The target is an SGNH hydrolase-type esterase domain-containing protein from Eubacteriales. Its site combines helices and loops, with aliphatic, aromatic and charged side chains close together.

Target sequence: MEHTPNEGSKLIKKLANDRYTLYREINRELPMGGIILVGDSLVQNFPINELYNGSNRILNRGIFGSTTYDVINQLDDMANVLKPDTVIIWVGTNDFMPIVPHNAEKEVAKRIIDIADLVKLQKSNTKILILSLLPVNTSSHPKIYHDWLRGKDNDKLKNTNEEIERLCKLQNYEFLDLFSLFLDMNNQLQLNYTIDGTHINFAAYKVVFNLLKPYLQ

Starting minibinder, 66 residues: SRSFLDDLLDFFRRIGVSDDELDEFRELAERYGDNTAFILIAAIIRFPDDLKPGDYDELEDLLDDY

Predicted complex (target, then binder):
């Protein structure tokens, strides 16, 4: 099945690219500064502006399915062009898909840090916050949509978060560990916080938002 | 009035997806609310063997109507 990806894969990539193109066009019309979130579907689905009642401009620039490679390739258009005051980075769980090259835990963690380094290269006083990867639920519970799991593994996710944290300490980046917060007694993503075992629900986004508040002033 | 999900499930029924599979998918898809692009992505991932090349043009057209 050599590089005729199924037609569904092409449509999904087109939809992601349409969103990227729209955000690039919007960003060209915006003033400098603000708070920008970059990442995948966890960012895209985050209703942060519904929850936020402050005066800062918060831009959601999440694109479903994004890997760390995608965020790196798109970073200038999604964030750096605006010289933001804060960038919140939440990406990496999709890097574990088998098709993604160089996806050992340390390699994924390094690319997450590379995103932060690239932001700081463009504006050295930008505040960086890196959010940990979340656990998944891989159980047989009927709520779990196994088609989303696509190479995700809680041991890999945990190990990746440990490396991200280590690198954040070395680079003096803020790291917010969400992983253990959302685990149940079986080390799975808590059912009451997830739609499908991979994506989180509004209750979980409220928890994340409350932890983000110090960074959204 | 018809939702995007109703039209999407009718499409998959027409191409041969069983009612049991569609009922199961509906329960999942309703959790995503009006996130039509995400519902479409979930369906494509769920039912890839039923889809043929021309079907993706029809699905894109369906999404554009909503």
């Amino acid at each position: 099945m050599e590089h005729t990806p199924n037609e569904g894969s092409k449509l999904i990539k087109k939809l992601a690219n349409d969103r990227y193109t729209l955000y690039r066009e919007i960003n060209r019309e915006l003033p400098m500064g603000g708070i920008i979130l970059v990442g995948d579907s966890l960012v895209q689905n985050f209703p942060i502006n519904e929850l936020y009642n402050g005066s800062n401009r918060i831009l959601n620039r999440g694109i479903f399915g994004s890997t760390t490679y995608d965020v790196i390739n798109q970073l200038d258009d999604m964030a750096n062009v605006l010289k933001p005051d804060t960038v919140i980075i939440w990406v990496g769980t999709n890097d574990f898909m088998p098709i993604v090259p160089h996806n050992a835990e340390k390699e994924v963690a390094k690319r997450i840090i590379d995103i932060a380094d690239l932001v700081k290269l463009q504006k050295s006083n930008t505040k960086i916050l890196i959010l940990s990867l979340l656990p998944v639920n891989t159980s047989s519970h009927p709520k779990i949509y196994h088609d989303w799991l696509r190479g995700k593994d809680n041991d890999k996710l945990k190990n990746t978060n440990e490396e991200i944290e280590r690198l954040c300490k070395l680079q003096n980046y803020e790291f917010l560990d969400l992983f253990s917060l959302f685990l149940d007694m079986n080390n799975q993503l808590q059912l009451n916080y997830t739609i499908d075992g991979t994506h989180i629900n509004f209750a979980a986004y409220k928890v994340v938002f409350n932890l983000l508040k110090p960074y959204l002033q | 009035s018809r939702s995007f999900l109703d039209d999407l499930l009718d499409f998959f029924r027409r191409i041969g997806v069983s009612d049991d599979e569609l009922d199961e998918f509906r329960e999942l898809a309703e959790r995503y609310g009006d996130n039509t692009a995400f519902i479409l992505i979930a369906a494509i991932i769920r039912f890839p063997d039923d889809l043929k090349p021309g079907d993706y043009d029809e699905l894109e057209d369906l999404l554009d109507d909503y």

Every structure and binding verdict here comes from computation, not experiment. Each design edits the current lead, the best binder so far, and is compared with it.

## Design 1: L28I

How does L28I fare against the starting binder? It is predicted to fare better, and becomes the current lead.

In binder helix 2, either side chain rests against target Y145. With isoleucine, binder F25 and A42 also pack against that tyrosine, and binder R46 hydrogen-bonds to it. Branching nearer the backbone may help these neighbours settle around the ring.

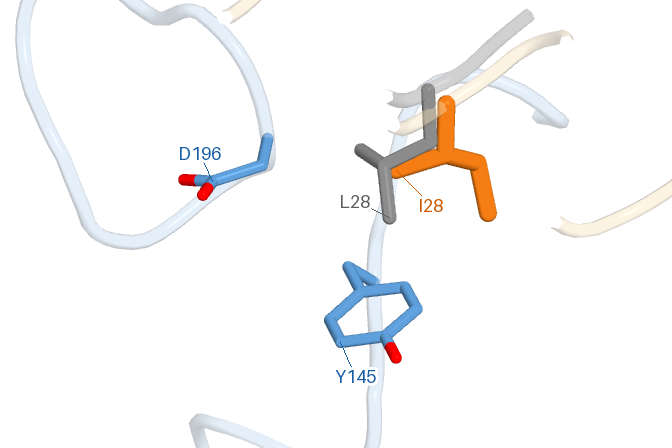
L28I near target Y145 and D196, with the old side chain gray, the new one orange and target residues blue. Throughout, dashed lines are the polar contacts of just the one model drawn; a bond that most other predictions lack is treated as absent in the text.

## Design 2: F38M

True or false: F38M loosens binding. False; predicted binding is tighter, and the edit is kept.

In helix 3, phenylalanine touches target F64, W148 and H199, while methionine keeps only H199. A flexible chain may fit with less strain, but the contacts alone don't explain the gain.

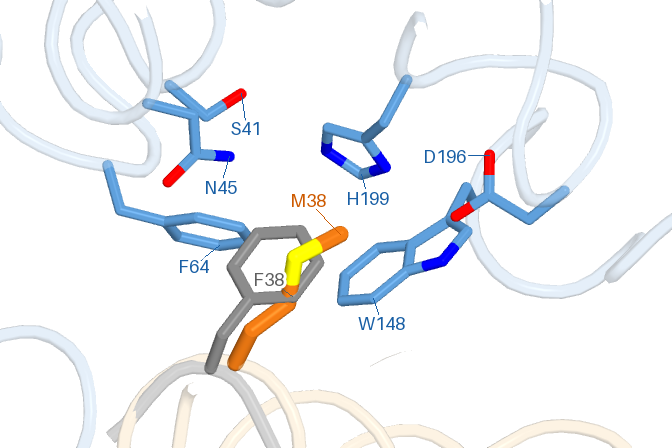
F38M among target F64, W148 and H199.

## Design 3: I41M

What's I41M likely to do to binding? Likely nothing, by prediction, so the current lead stays.

This helix 3 position keeps its hydrophobic contacts with target I12, F64 and W148 and adds L15. Binder Y56 meanwhile loses its hold on target G8, perhaps cancelling any benefit.

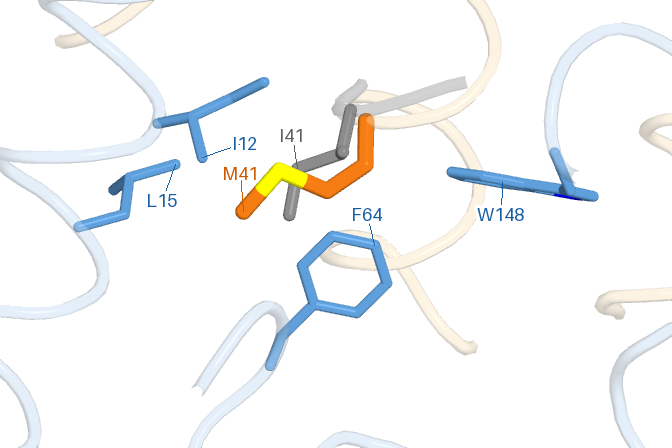
I41M beside target I12, L15, F64 and W148.

## Design 4: I41W+R46I+L59W

Any binding penalty from I41W+R46I+L59W? Yes, a large predicted penalty, and the edits are dropped.

Both tryptophans keep their predecessors' partners. Isoleucine at 46 in helix 3, however, cannot make arginine's salt bridge to target D147 or its hydrogen bond to Y145. Binder A42 also loses its backbone bond to Y145. These polar losses are plausible causes, though the edits aren't separated here.

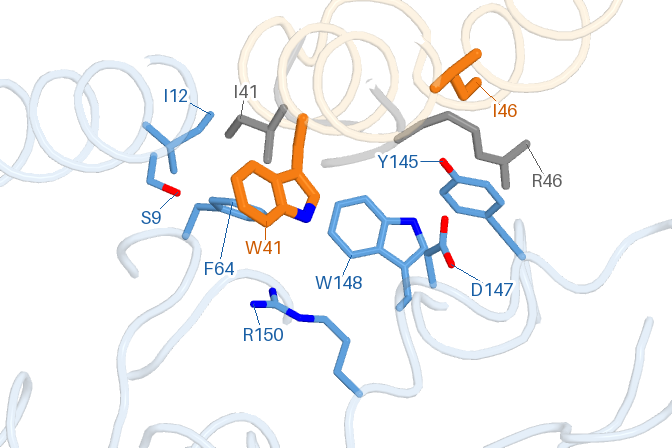
I41W+R46I near target F64, Y145, D147 and W148.

## Design 5: Y32H

Does the binder bind better with Y32H? No, it is predicted to bind far worse, so tyrosine stays.

From helix 2, Y32 hydrogen-bonds to target W148 and D196. The shorter histidine keeps only the D196 bond, and neighbouring binder R31 loses its bonds to the target backbone. Tyrosine's reach seems to support this whole network.

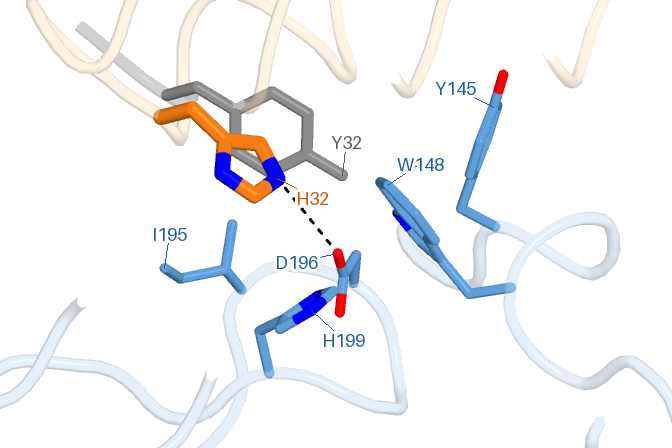
Y32H beside target W148, I195 and D196.

## Design 6: I28R+R31G+A37K

How does I28R+R31G+A37K fare? Far worse in the prediction, so the current lead stands.

Binder R28 still touches target Y145, but glycine at 31 gives up the hydrogen bonds to the backbone of target K143 and I195. Binder K37 brings positive charge near target R19, and binder R46 loses its salt bridge. Any of these could contribute.

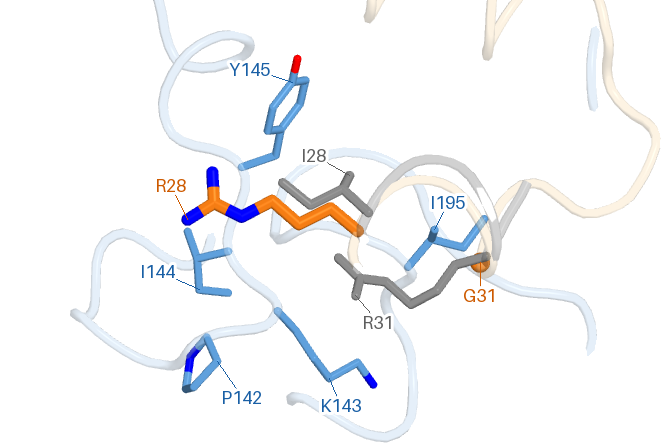
I28R+R31G near target K143, Y145 and I195.

## Design 7: L59V

True or false: L59V binds less tightly than the current lead. False; computed binding is roughly equal, and leucine stays.

The smaller valine in helix 4 still reaches target L11. Binder Y56 and L63 lose contact with target G8 and L15 respectively, apparently at little cost.

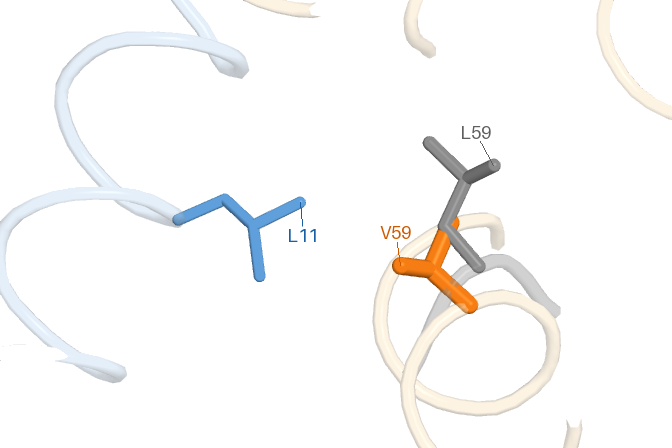
L59V beside target L11.

## Design 8: N35Q

What's N35Q likely to do to binding? It is expected to diminish it, so the edit is left behind.

In a binder loop, N35 hydrogen-bonds to target N45. Glutamine carries the same amide one carbon farther out and only grazes that partner, suggesting that length matters as well as chemistry.

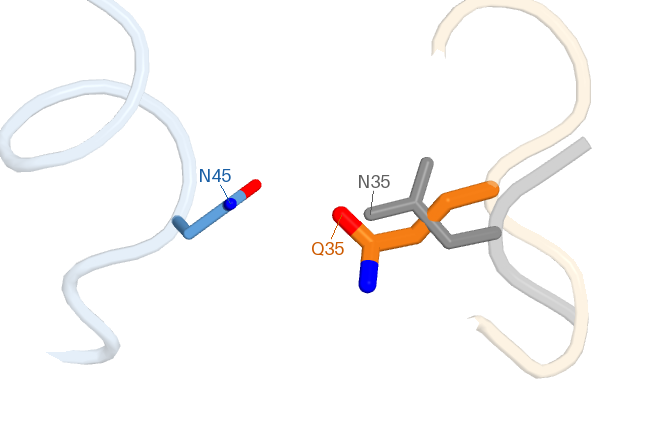
N35Q beside target N45.

## Design 9: L40E

Any binding penalty from L40E? Yes, a predicted one, so leucine remains.

In helix 3, glutamate makes fuller contact with target L15 than leucine does, while binder L63 loses its contact there. Placing a charge against a greasy side chain may cost more than the packing returns.

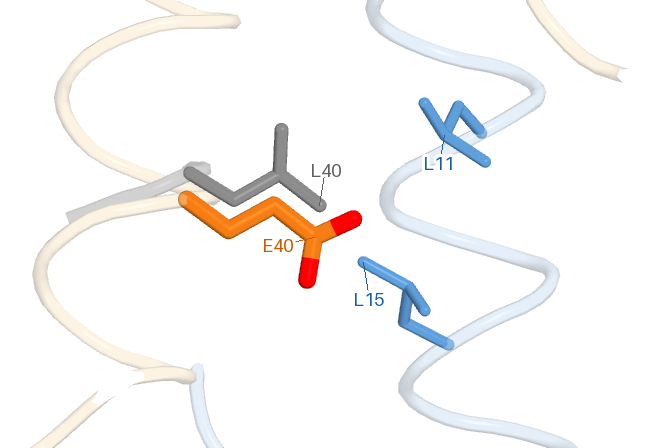
L40E near target L11 and L15.

## Design 10: F25Y+A42F+R46Y

Does F25Y+A42F+R46Y improve binding? No, the prediction is far worse, and none of the edits is kept.

All three original binder residues touch target Y145. The variant cannot be placed reliably on the target, so its contacts are unknown. Crowding at 42 and the missing charge at 46 are only possible explanations.

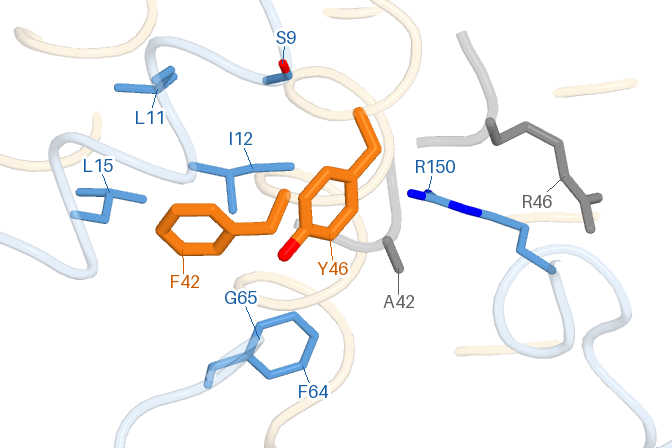
A42F+R46Y laid onto the earlier design's pose, with target L11, I12, F64 and R150.

## Design 11: E60L

How does E60L compare with the current lead? It fares about equally in the model, and is not adopted.

In helix 4, glutamate forms a salt bridge with target K14 but also lies near the negative D18. Leucine sheds both attraction and repulsion and leans on target L11 and K14, which may amount to an even trade.

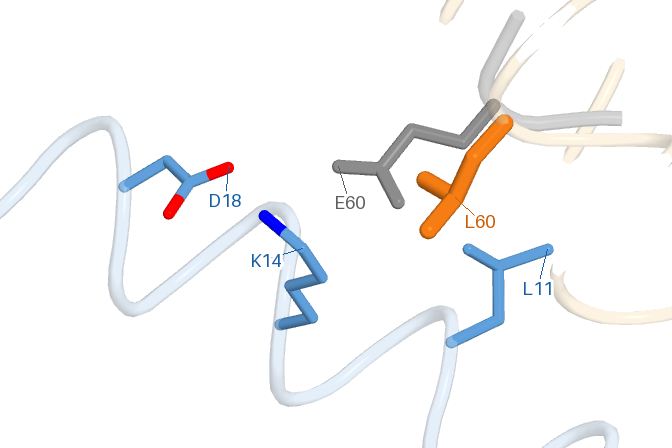
E60L near target L11, K14 and D18.

## Design 12: R31N

True or false: R31N weakens binding. True, modelled binding is weaker, and arginine stays.

From helix 2, arginine stretches to hydrogen-bond with the backbone of target K143 and I195. Asparagine merely brushes I195. With no other contacts changing, its shorter reach is the likely cause.

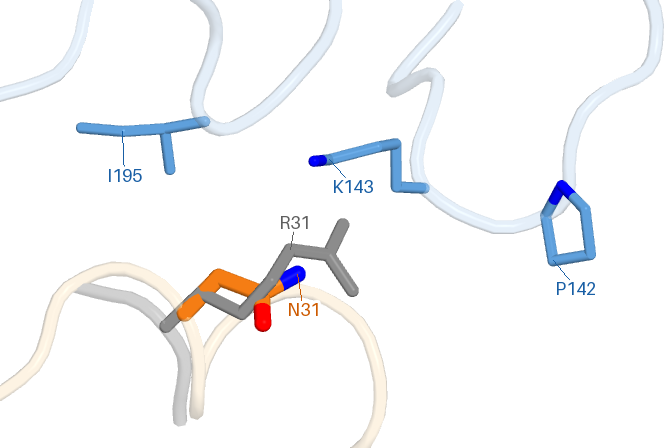
R31N near target P142, K143 and I195.

## Design 13: I41F+A42L+E60K

What's I41F+A42L+E60K likely to do to binding? The prediction is a steep decline, so the set is discarded.

Binder positions 41 and 42 keep their packing partners, but the backbone bond from 42 to target Y145 disappears, and binder F25 and R46 leave that ring. K60 forfeits the salt bridge to target K14. Since E60L loses that bridge harmlessly, added bulk in helix 3 is a reasonable suspect, though unproven.

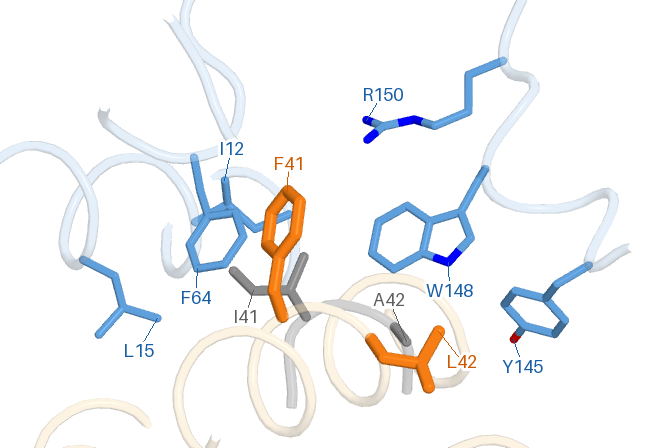
I41F+A42L among target I12, F64, Y145 and W148.

## Design 14: R46V

Any binding penalty from R46V? Yes, a severe one is predicted, and arginine is retained.

Valine can offer neither the salt bridge to target D147 nor the side-chain hydrogen bond to Y145, and no dependable bound arrangement emerges. This single edit suggests that losing R46 also hurts designs 4 and 10.

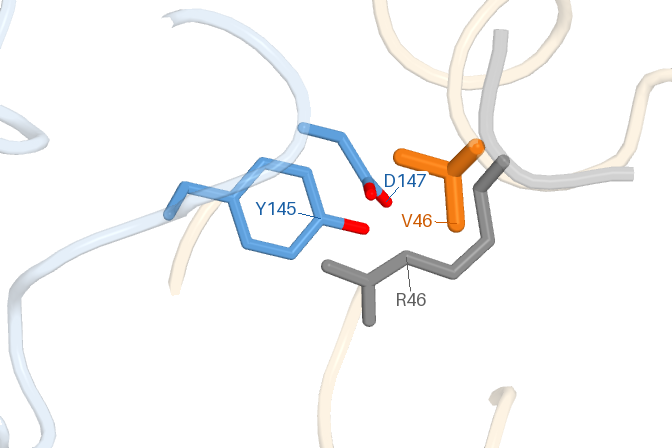
R46V with target Y145 and D147.

## Design 15: A37Q+I45Y+D55F

Does the binder bind better with A37Q+I45Y+D55F? Yes, predicted binding improves, and all three edits join the current lead.

In helix 3, Q37 reaches target L15 and hydrogen-bonds to target Q44, where alanine has no lasting contact. Binder Y45 keeps target D147 and W148 and adds I12. Position 55 has no stable partner before or after. Binder R46 loses its hydrogen bond to Y145 but keeps its salt bridge. The new contacts may explain the gain, but no edit can be credited alone.

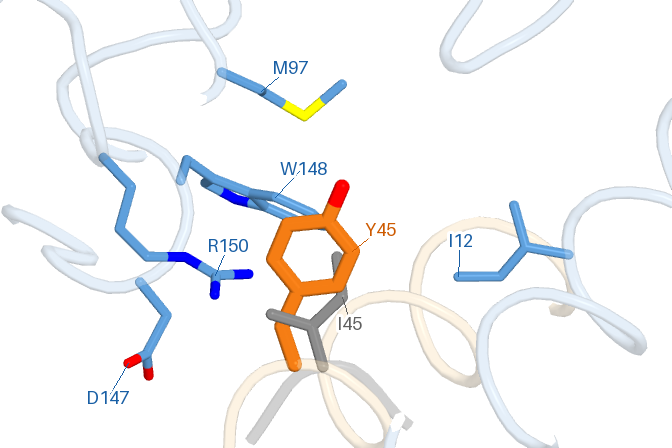
I45Y near target I12, D147 and W148.

## Design 16: D19E

Briefly, how does D19E fare? About equally, by prediction, so the current lead is unchanged.

Neither acid at this helix 2 position engages the target consistently, so the extra length presumably has little to act on.

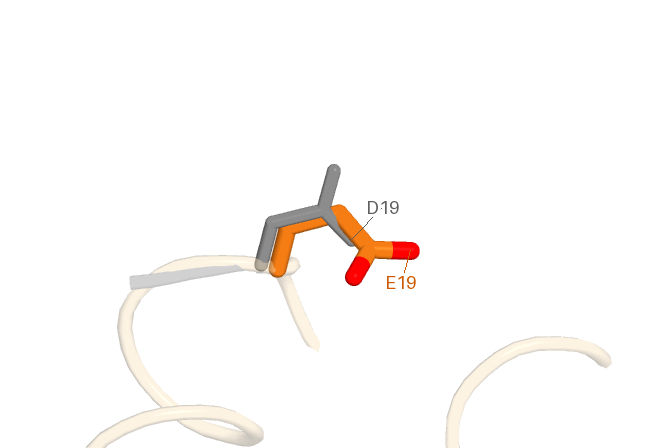
D19E, with no target residue close enough to draw.

## What this target wants

The overall best is design 15, which carries L28I+F38M+A37Q+I45Y+D55F. It is predicted to bind far better than the start, with a confidently modelled interface.

Final sequence: SRSFLDDLLDFFRRIGVSDDELDEFREIAERYGDNTQMILIAAIYRFPDDLKPGFYDELEDLLDDY

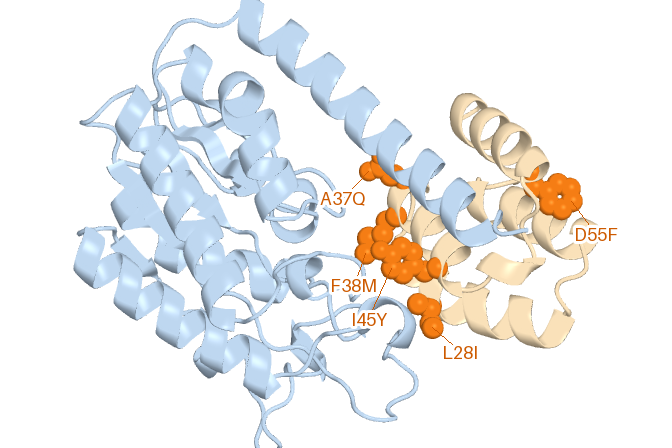
The final complex, with the target pale blue, the binder pale orange and side chains that differ from the start as orange spheres.

The predictions favor polar side chains of the proper reach. Binder R46 pairs with target D147, binder R31 with the backbone of target K143 and I195, binder Y32 with target W148 and D196, and binder N35 with target N45.

They also favor snug packing: binder F25, I28 and a small A42 around target Y145, binder M38 against target H199, and an aliphatic residue at 41 against target I12, F64 and W148. Binder Q37, Y45 and F55 are supported only as a group. Binder I44 and helix 4 cover the target helix running from E7 to L15, where binder positions 59 and 60 tolerate valine and leucine respectively.

The predictions argue against shortening binder residues 31, 32 or 46, lengthening 35, or putting an acid at 40. More tentatively, they discourage bulky residues at 41 and 42 and a positive charge near target R19.